The target was a bacterial PqqD family chaperone of lasso peptide biosynthesis.

Target sequence: MTRKLAIYQASNVVAVKDQVSSDLEGESVILHLKSGTYYGLNDVGASIWNLIQEPKKVSELREAILEEYEVEPEQCEREILELLQQLAAKELIEVKNEAVV

Starting minibinder sequence: SNNKNRPPKEEKTAVDLAEFFWRLVRSLDNTTDVEKQKKLLLLIARLYLKLKQEAGKIDPKMLEKIRKKLKEVKEKYKDVDPEIMKLIEEVLQ

Backbone model:
């Protein structure tokens, strides 16, 4: 069984340092410096992106978004995980899971 | 043509990049936060460089307007960050 990137509530995520980003009318624009590619995030994605400029647990992201937005918790969790998978696939974040020792 | 089948770096068209330039300038003019200004100026400068690389795909009159605006931005925000101003001067060459 080939495992895709596993992101859990206890996972830590952080934006890579090789980027420049800013809010743009409630959205976010991100320039990945090495690739020269521009990415855009909507308002909720922008909020998540701003939070992960410092290392954060996924559970912390979920709590923060639920406090700021009127969204269903199960939908919120799914959308956070989907976004984080997309960001990881674009090499815009680093994901650290519990080490298996 | 679907987003999943494209190369890892999918560039917007030159027209989309020109529209993006104007959105960035508008955002720059709507903030007084110096750290946000620095990030927007860097994004604007790098975007202009990419527009120049694709100049053959852009209406020459539109590119001239963008160049003129970047000169105005450089002068208006010249005290924000000298290294960013050097970059803007370089991309204007």
């Amino acid at each position: 069984m080939t495992r895709k990137l596993a992101i859990y509530q206890a996972s830590n995520v952080v934006a890579v340092k090789d980027q420049v980003s800013s809010d743009l009318e409630g959205e976010s624009v991100i320039l990945h410096l090495k690739s020269g590619t521009y990415y855009g995030l909507n308002d909720v994605g922008a909020s998540i992106w701003n939070l992960i400029q410092e290392p954060k647990k996924v559970s912390e992201l979920r709590e923060a978004i639920l406090e700021e937005y009127e969204v269903e918790p199960e939908q919120c969790e799914r959308e956070i995980l989907e976004l984080l998978q997309q960001l990881a696939a674009k090499e815009l974040i680093e994901v650290k899971n519990e080490a298996v020792v | 043509s679907n987003n999943k089948n494209r190369p890892p770096k999918e560039e917007k068209t030159a027209v989309d990049l020109a529209e993006f330039f104007w959105r960035l300038v508008r955002s720059l003019d709507n903030t007084t936060d110096v750290e946000k200004q620095k990030k927007l100026l860097l994004l604007i400068a790098r975007l202009y460089l990419k527009l120049k690389q694709e100049a053959g795909k852009i209406d020459p009159k539109m590119l001239e307007k963008i160049r003129k605006k970047l000169k105005e931005v450089k002068e208006k925000y010249k005290d924000v960050d000298p290294e960013i101003m050097k970059l803007i001067e370089e991309v204007l060459q």

All structures and all changes in binding were predicted by computation, and none was checked experimentally.

The first candidate, K12L with L47A, was predicted to bind far more tightly than the starting design. Binder Lys12, in a loop, had made no lasting contact, whereas Leu12 lay against target Tyr38, Tyr39 and Gly40 and formed a main-chain hydrogen bond with Tyr38. In the binder's second helix, Ala47 kept the contacts that leucine had made with target Tyr38. Anchoring the loop to the target strand plausibly helped, although the substitutions were not tested separately. This candidate became the parent.

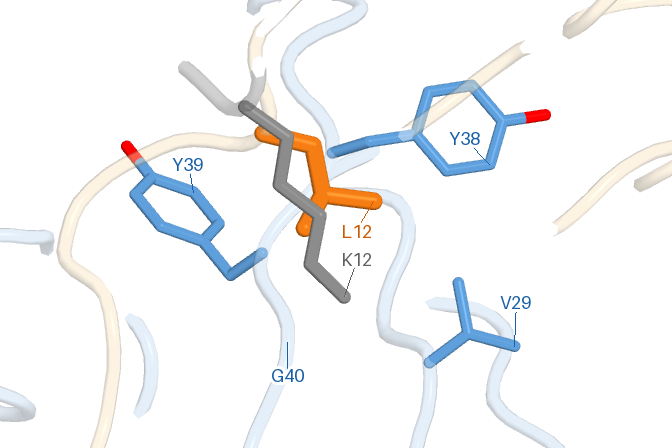
K12L near target Tyr38, Tyr39 and Gly40, with the old side chain gray, the new one orange and target residues blue. Dashes in these pictures mark polar contacts in a single prediction; some don't hold up in repeat predictions, and the text doesn't count them.

L24I with K39W was strongly disfavored by the calculation. In the parent, binder Leu24 in the first helix touched target Leu24, and binder Lys39 in the second touched target Val20. The candidate could not be placed reliably, so it was unclear whether the branched isoleucine or the bulky tryptophan fitted poorly.

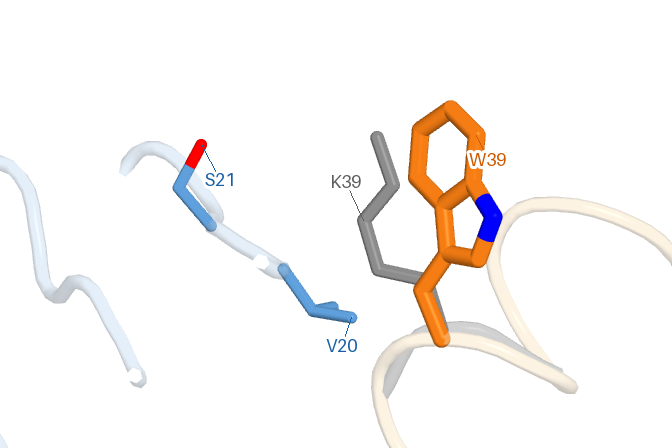
K39W beside target Val20 and Ser21.

Combining L40G and L43I in the second helix was predicted to be harmful. Binder Gly40 lost a marginal contact with target Ser22. Binder Ile43 still reached target Val20, Ser21 and Tyr38, but exchanged Leu31 for Ser22. Poorer packing on target Leu31, or a helix loosened by glycine, could account for the loss, and the parent was retained.

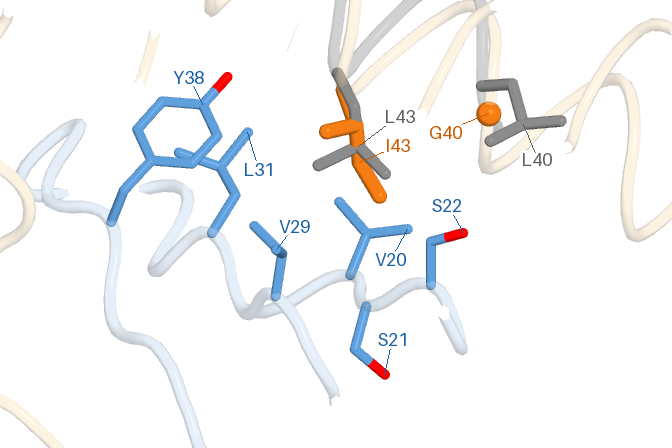
L43I and L40G among target Val20, Ser22, Leu31 and Tyr38.

A candidate carrying S27M, A47M and K50R was predicted to bind far more weakly. Binder Ala47 had rested on target Tyr38, while binder Ser27 and Lys50 had only grazed target Leu24 and Gly36, respectively. All three side chains grew, which may have crowded the interface, but no dependable model of the complex emerged to show this.

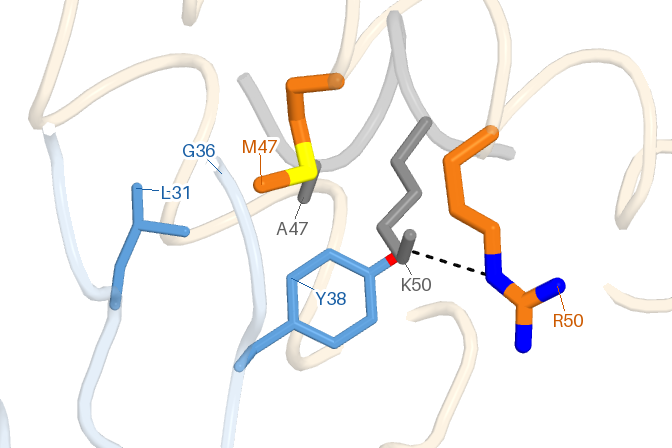
A47M and K50R near target Leu31, Gly36 and Tyr38.

K9G together with L17A was predicted to be very harmful. Binder Ala17 lost the contact that leucine had made with target Tyr38, and position 9, in the binder's strand, drifted from target Tyr39 and Gly40 toward Glu79. As the binder shifted, its Leu12 gave up both packing and hydrogen bonding with target Tyr38 and met Leu41, Gln86 and Leu87 instead. The new contacts apparently did not compensate for the old.

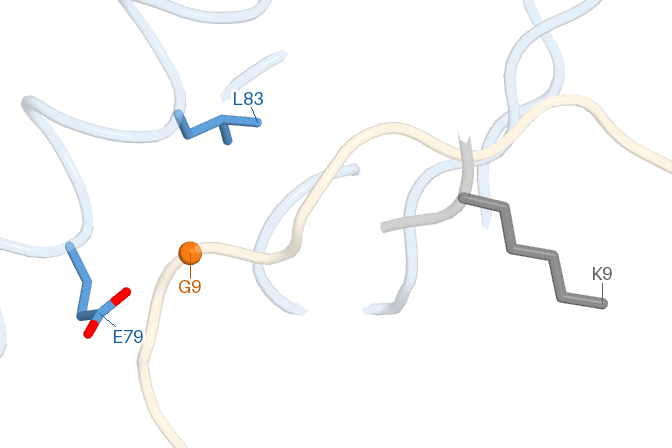
K9G with target Glu79 and Leu83.

The combination of R6T, F20H and R23M was heavily disfavored by the calculation. Binder Arg23 had formed salt bridges with target Glu25 and Glu27 and a hydrogen bond to the backbone of target Leu24, all of which neutral methionine traded for a contact with Val29. Binder Thr6 no longer reached target Asn42, and in the shifted complex binder His20 met target Val29, Leu31 and Tyr38 in place of Leu24. Losing a positive charge beside two glutamates probably contributed.

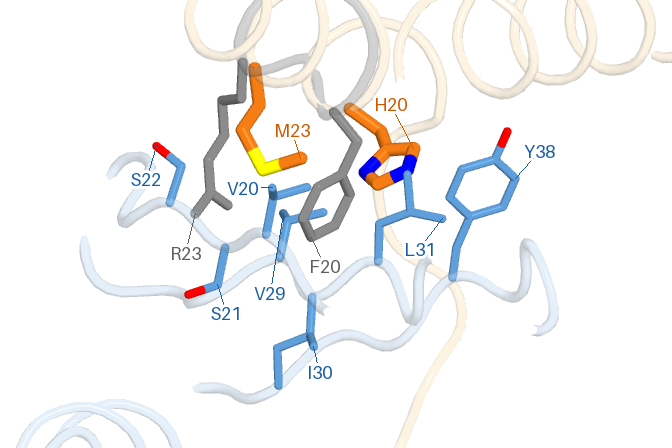
R23M and F20H near target Val29, Leu31 and Tyr38.

With P7Y, R23Y and L42W, predicted binding was much weaker. Binder Pro7 had brushed target Asn42, and binder Leu42 had rested on target Val20. Tyrosine could not reproduce the salt bridges of binder Arg23, but without a trustworthy bound structure the loss could not be traced to any one of the three aromatic residues.

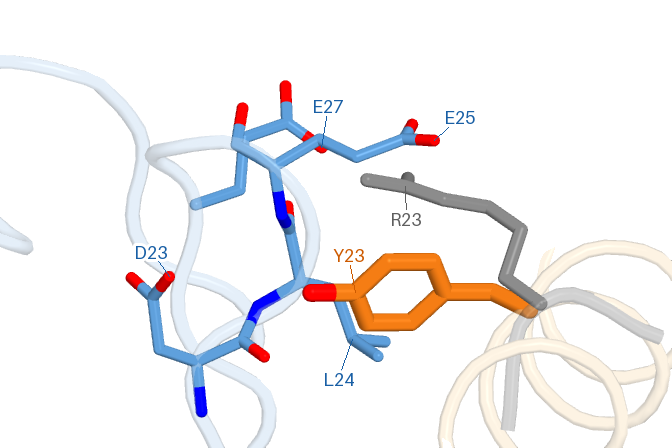
R23Y beside target Leu24, Glu25 and Glu27.

E11F paired with L12G was disfavored by the calculation. Binder Gly12 lost the contacts of leucine, and Phe11 took them over, packing against target Tyr38, Tyr39 and Gly40 and bonding to the Tyr38 backbone. Binder Glu10 in turn inherited the contacts of Glu11 with target Thr37 and Tyr39. The strand thus seemed to slip by one residue into a poorer arrangement, in which binder Arg23 also lost its hydrogen bond to target Leu24.

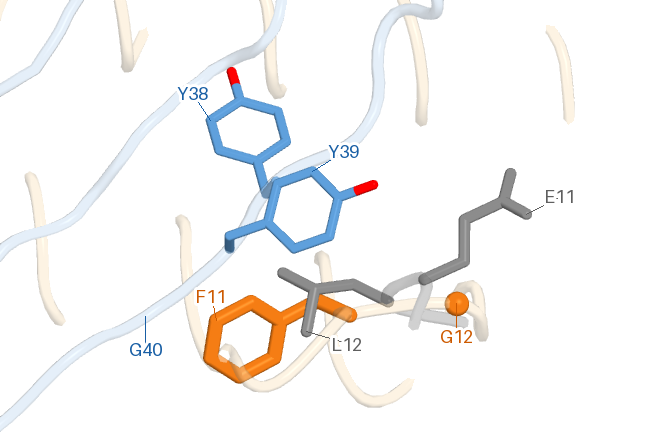
E11F and L12G along target Tyr38, Tyr39 and Gly40.

Introducing L24K and R46N was predicted to be severely harmful. Binder Leu24 had contacted target Leu24, and the long side chain of binder Arg46 had lain across target Leu31 and Tyr38. A charge at the first site and a short polar group at the second presumably suited these nonpolar surfaces badly, although the candidate's position on the target remained uncertain.

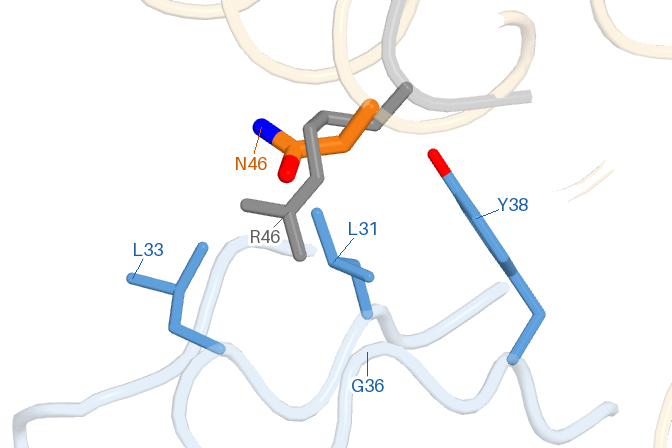
R46N near target Leu31, Leu33 and Tyr38.

The R6H and A47Y candidate was predicted to bind more weakly than the parent. Binder His6 added a hydrogen bond to target Asn42, and binder Tyr47 kept the contacts with target Tyr38. The binder moved, however, and its Leu12 separated from target Tyr38 and Tyr39. Losing that anchor, perhaps to make room for the larger residue 47, appeared to outweigh the added bond.

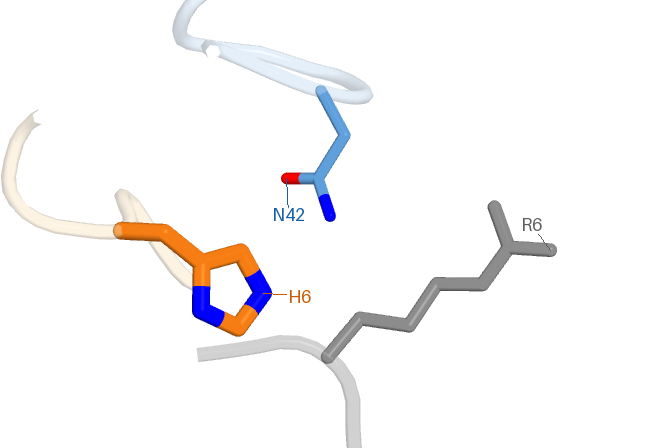
R6H beside target Asn42.

L40Q with L43Y was strongly disfavored in the calculation. Binder Leu40 had been peripheral, but Leu43 had sat among target Val20, Ser21, Leu31 and Tyr38. That site may be too confined for a tyrosine ring, though the candidate gave no reliable complex in which to check this.

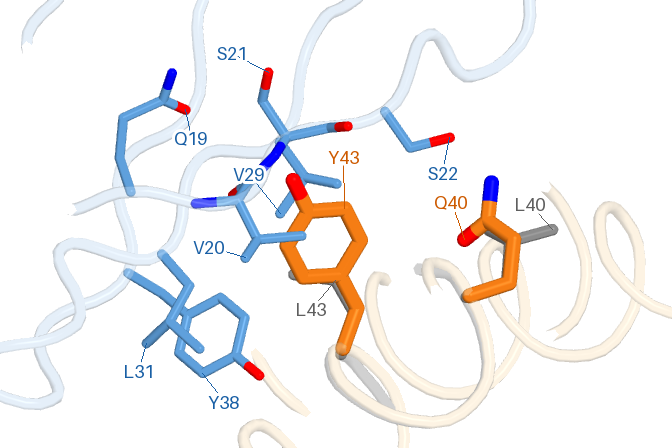
L43Y and L40Q with target Val20, Ser22, Leu31 and Tyr38.

Together, R23H, L43D and A47G were predicted to weaken binding greatly. No credible bound arrangement was obtained, so any explanation rested on the parent. Binder Asp43 would put a charge into a largely hydrophobic site, His23 would be a poor partner for target Glu25 and Glu27, and binder Gly47 would remove the methyl group next to target Tyr38.

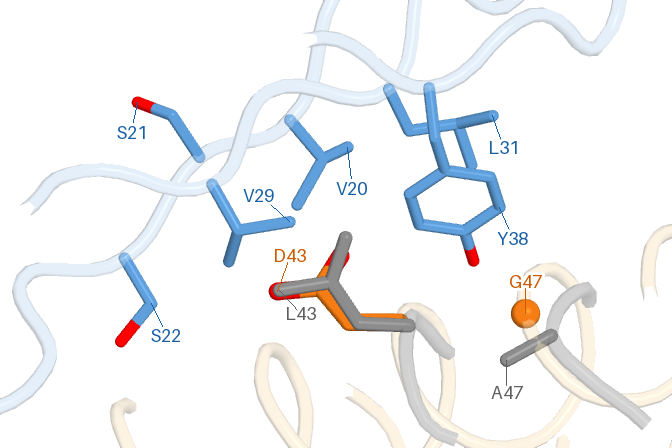
L43D and A47G near target Val20, Leu31 and Tyr38.

K9F and E11I, both in the binder's strand, were predicted to be very helpful. Where binder Lys9 had only skimmed target Tyr39 and Gly40, Phe9 settled among Tyr39, Leu41, Leu83, Gln86, Leu87, Lys90 and Leu92, a mostly hydrophobic pocket between a target strand and helix. Binder Ile11 contacted target Tyr39 and Lys90, and binder Pro8 gained a main-chain hydrogen bond with target Asn42. Burial of the aromatic ring offered a likely explanation, but the gain belonged to the pair. This candidate became the parent.

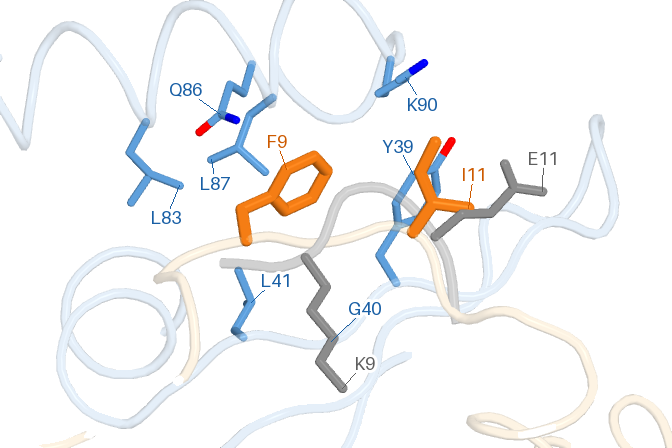
K9F and E11I with target Tyr39, Leu41, Leu83, Leu87 and Lys90.

A candidate with P7N, P8N and R23Y was predicted to bind much more weakly than this new parent. Binder Asn7 stayed marginal, and Asn8 still hydrogen-bonded to target Asn42, but no longer backbone to backbone. Binder Tyr23 remained against target Leu24 while losing the hydrogen bond to it and the salt bridge with Glu27. Polar contacts were thus disturbed in two separate regions, either of which could have mattered.

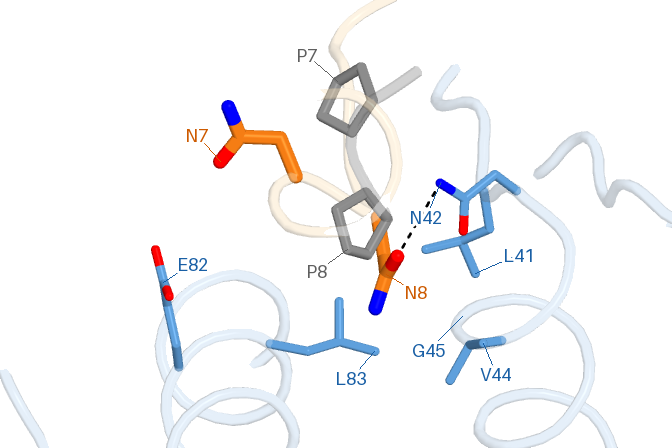
P8N and P7N near target Leu41, Asn42 and Val44.

P8L with A47W was sharply disfavored by the calculation. Binder Leu8 kept the main-chain bond to target Asn42 and added contacts with Val44 and Glu79, while binder Trp47 reached target Val29 as well as Tyr38. Only the contact of binder Leu43 with target Ser22 disappeared, so the contacts did not explain so large a loss. The missing rigidity of proline and the bulk of tryptophan were possible causes.

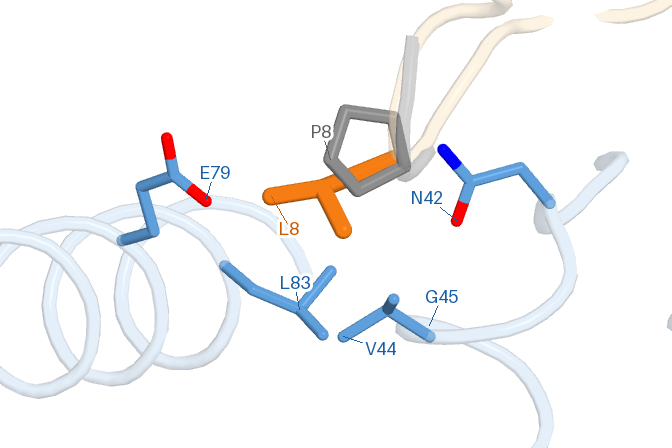
P8L beside target Asn42, Val44 and Glu79.

S1H and K4Y were predicted to be harmless, leaving binding essentially unchanged. Neither position in the binder's N-terminal loop made a persistent target contact before or after substitution, and the pair was not carried forward.

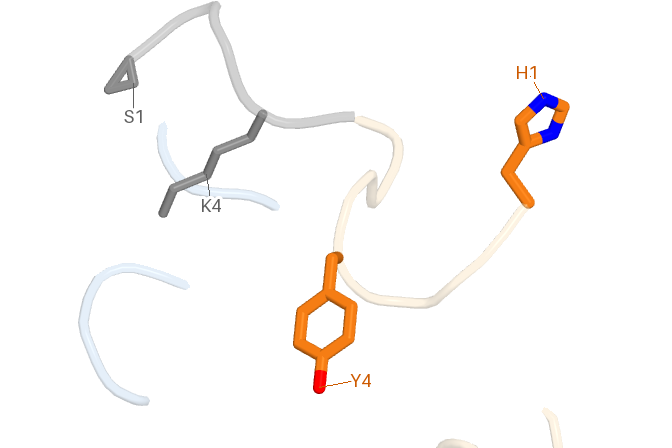
S1H and K4Y, with no target residue near enough to be drawn.

The candidate combining I11E, L24M and L42F was predicted to bind more tightly. Restored binder Glu11 packed against target Thr37 and Tyr39 and formed a salt bridge with Lys90. Binder Met24 touched target Val29 in addition to Leu24, and binder Phe42 touched target Leu33 in addition to Val20. The charge pair and broader nonpolar packing together seemed to outweigh a lost hydrogen bond from binder Arg23 to target Leu24. All three substitutions passed into the parent.

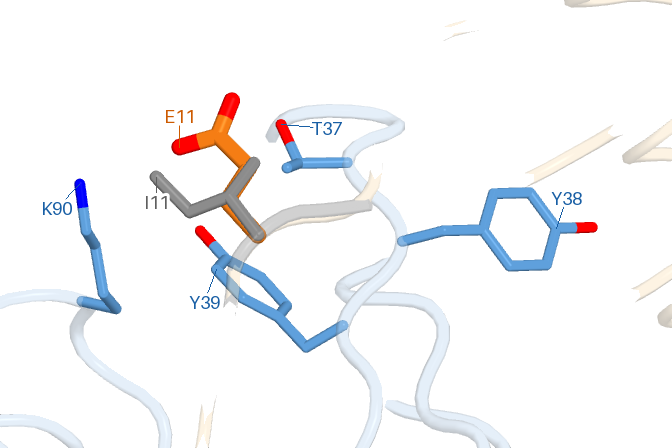
I11E with target Thr37, Tyr39 and Lys90.

Pairing F9D with L43Y was predicted to be highly harmful. Aspartate was a poor chemical match for the leucine-lined pocket that binder Phe9 had filled, and tyrosine again replaced the well-enclosed binder Leu43. The complex could not be modelled with confidence, and either substitution might have been enough to disrupt it.

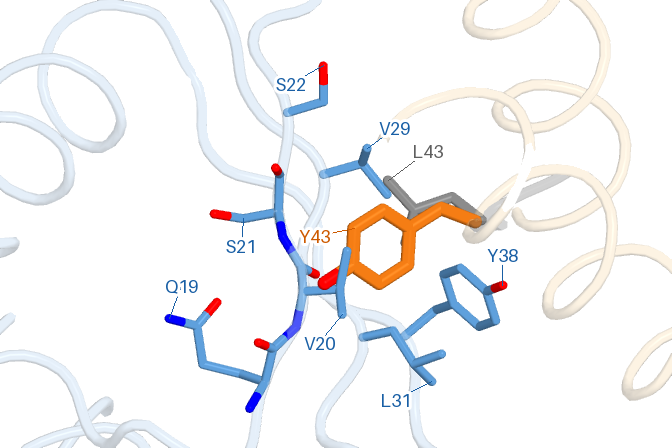
L43Y among target Val20, Ser21, Leu31 and Tyr38.

E10L, M24W and A47Y were jointly disfavored by the calculation. Binder Leu10 preserved the main-chain bond with target Gly40, and binder Trp24 added a hydrogen bond to target Ser22 and a contact with Tyr38. Binder Tyr47 kept its hydrogen bond to target Tyr38 but no longer packed against it. Salt bridges from binder Glu11 to target Lys90 and from binder Arg26 to target Glu25 were lost, although binder Arg23 picked up Glu25. The two large rings may have unsettled the surrounding fit, and the parent was kept.

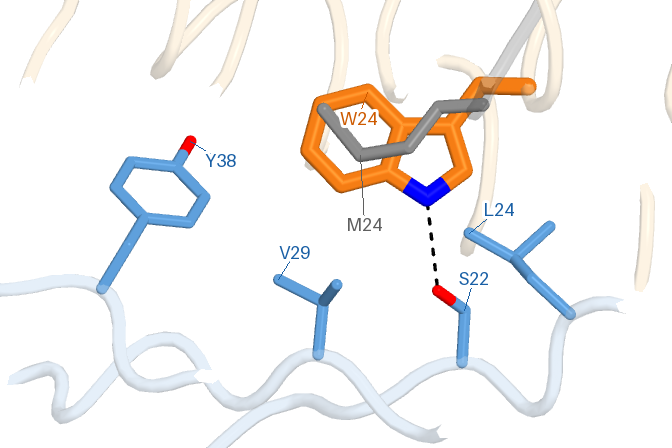
M24W near target Ser22, Leu24, Val29 and Tyr38.

The best design overall was the candidate produced by I11E, L24M and L42F. It differed from the start by K9F, K12L, L24M, L42F and L47A, and was predicted to bind far more tightly, with a confidently modelled interface.

Final sequence: SNNKNRPPFEELTAVDLAEFFWRMVRSLDNTTDVEKQKKLLFLIARAYLKLKQEAGKIDPKMLEKIRKKLKEVKEKYKDVDPEIMKLIEEVLQ

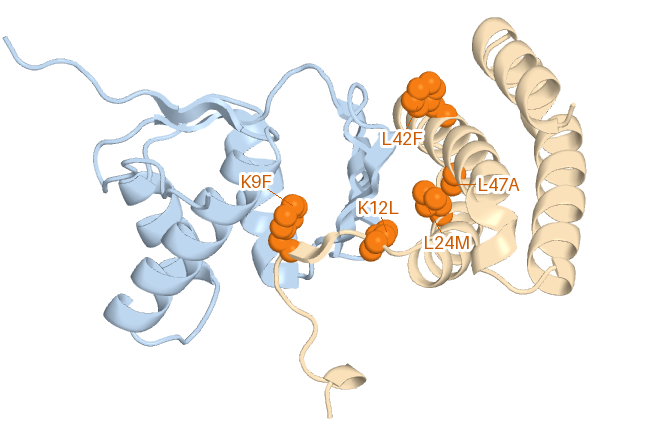
The whole final complex, with the target pale blue, the binder pale orange and side chains that differ from the start as orange spheres.

Overall, the predictions favored a binder that ran a strand along target Tyr38 to Asn42, secured by main-chain hydrogen bonds from binder Pro8, Glu10 and Leu12. The preferred side chains there were an aromatic ring at binder position 9 for the pocket around target Leu41, Leu83 and Leu87, an acid at 11 facing target Lys90, and leucine at 12 against target Tyr38 and Tyr39. On the binder's helices, they favored hydrophobic Leu17, Phe20, Met24, Phe42 and Leu43 over target Val20, Leu24, Val29, Leu31, Leu33 and Tyr38, with binder Ala47 beside that tyrosine and binder Arg23 and Arg26 facing target Glu27 and Glu25.

The predictions disfavored candidates that replaced binder Arg23 or Leu43, exchanged Ala47 for a bulky residue or glycine, cut back Leu12 or Leu17, or put charges into the hydrophobic sites. Extra contacts alone were no sign of tighter predicted binding. Because every candidate carried several substitutions, these preferences for individual positions remained inferences.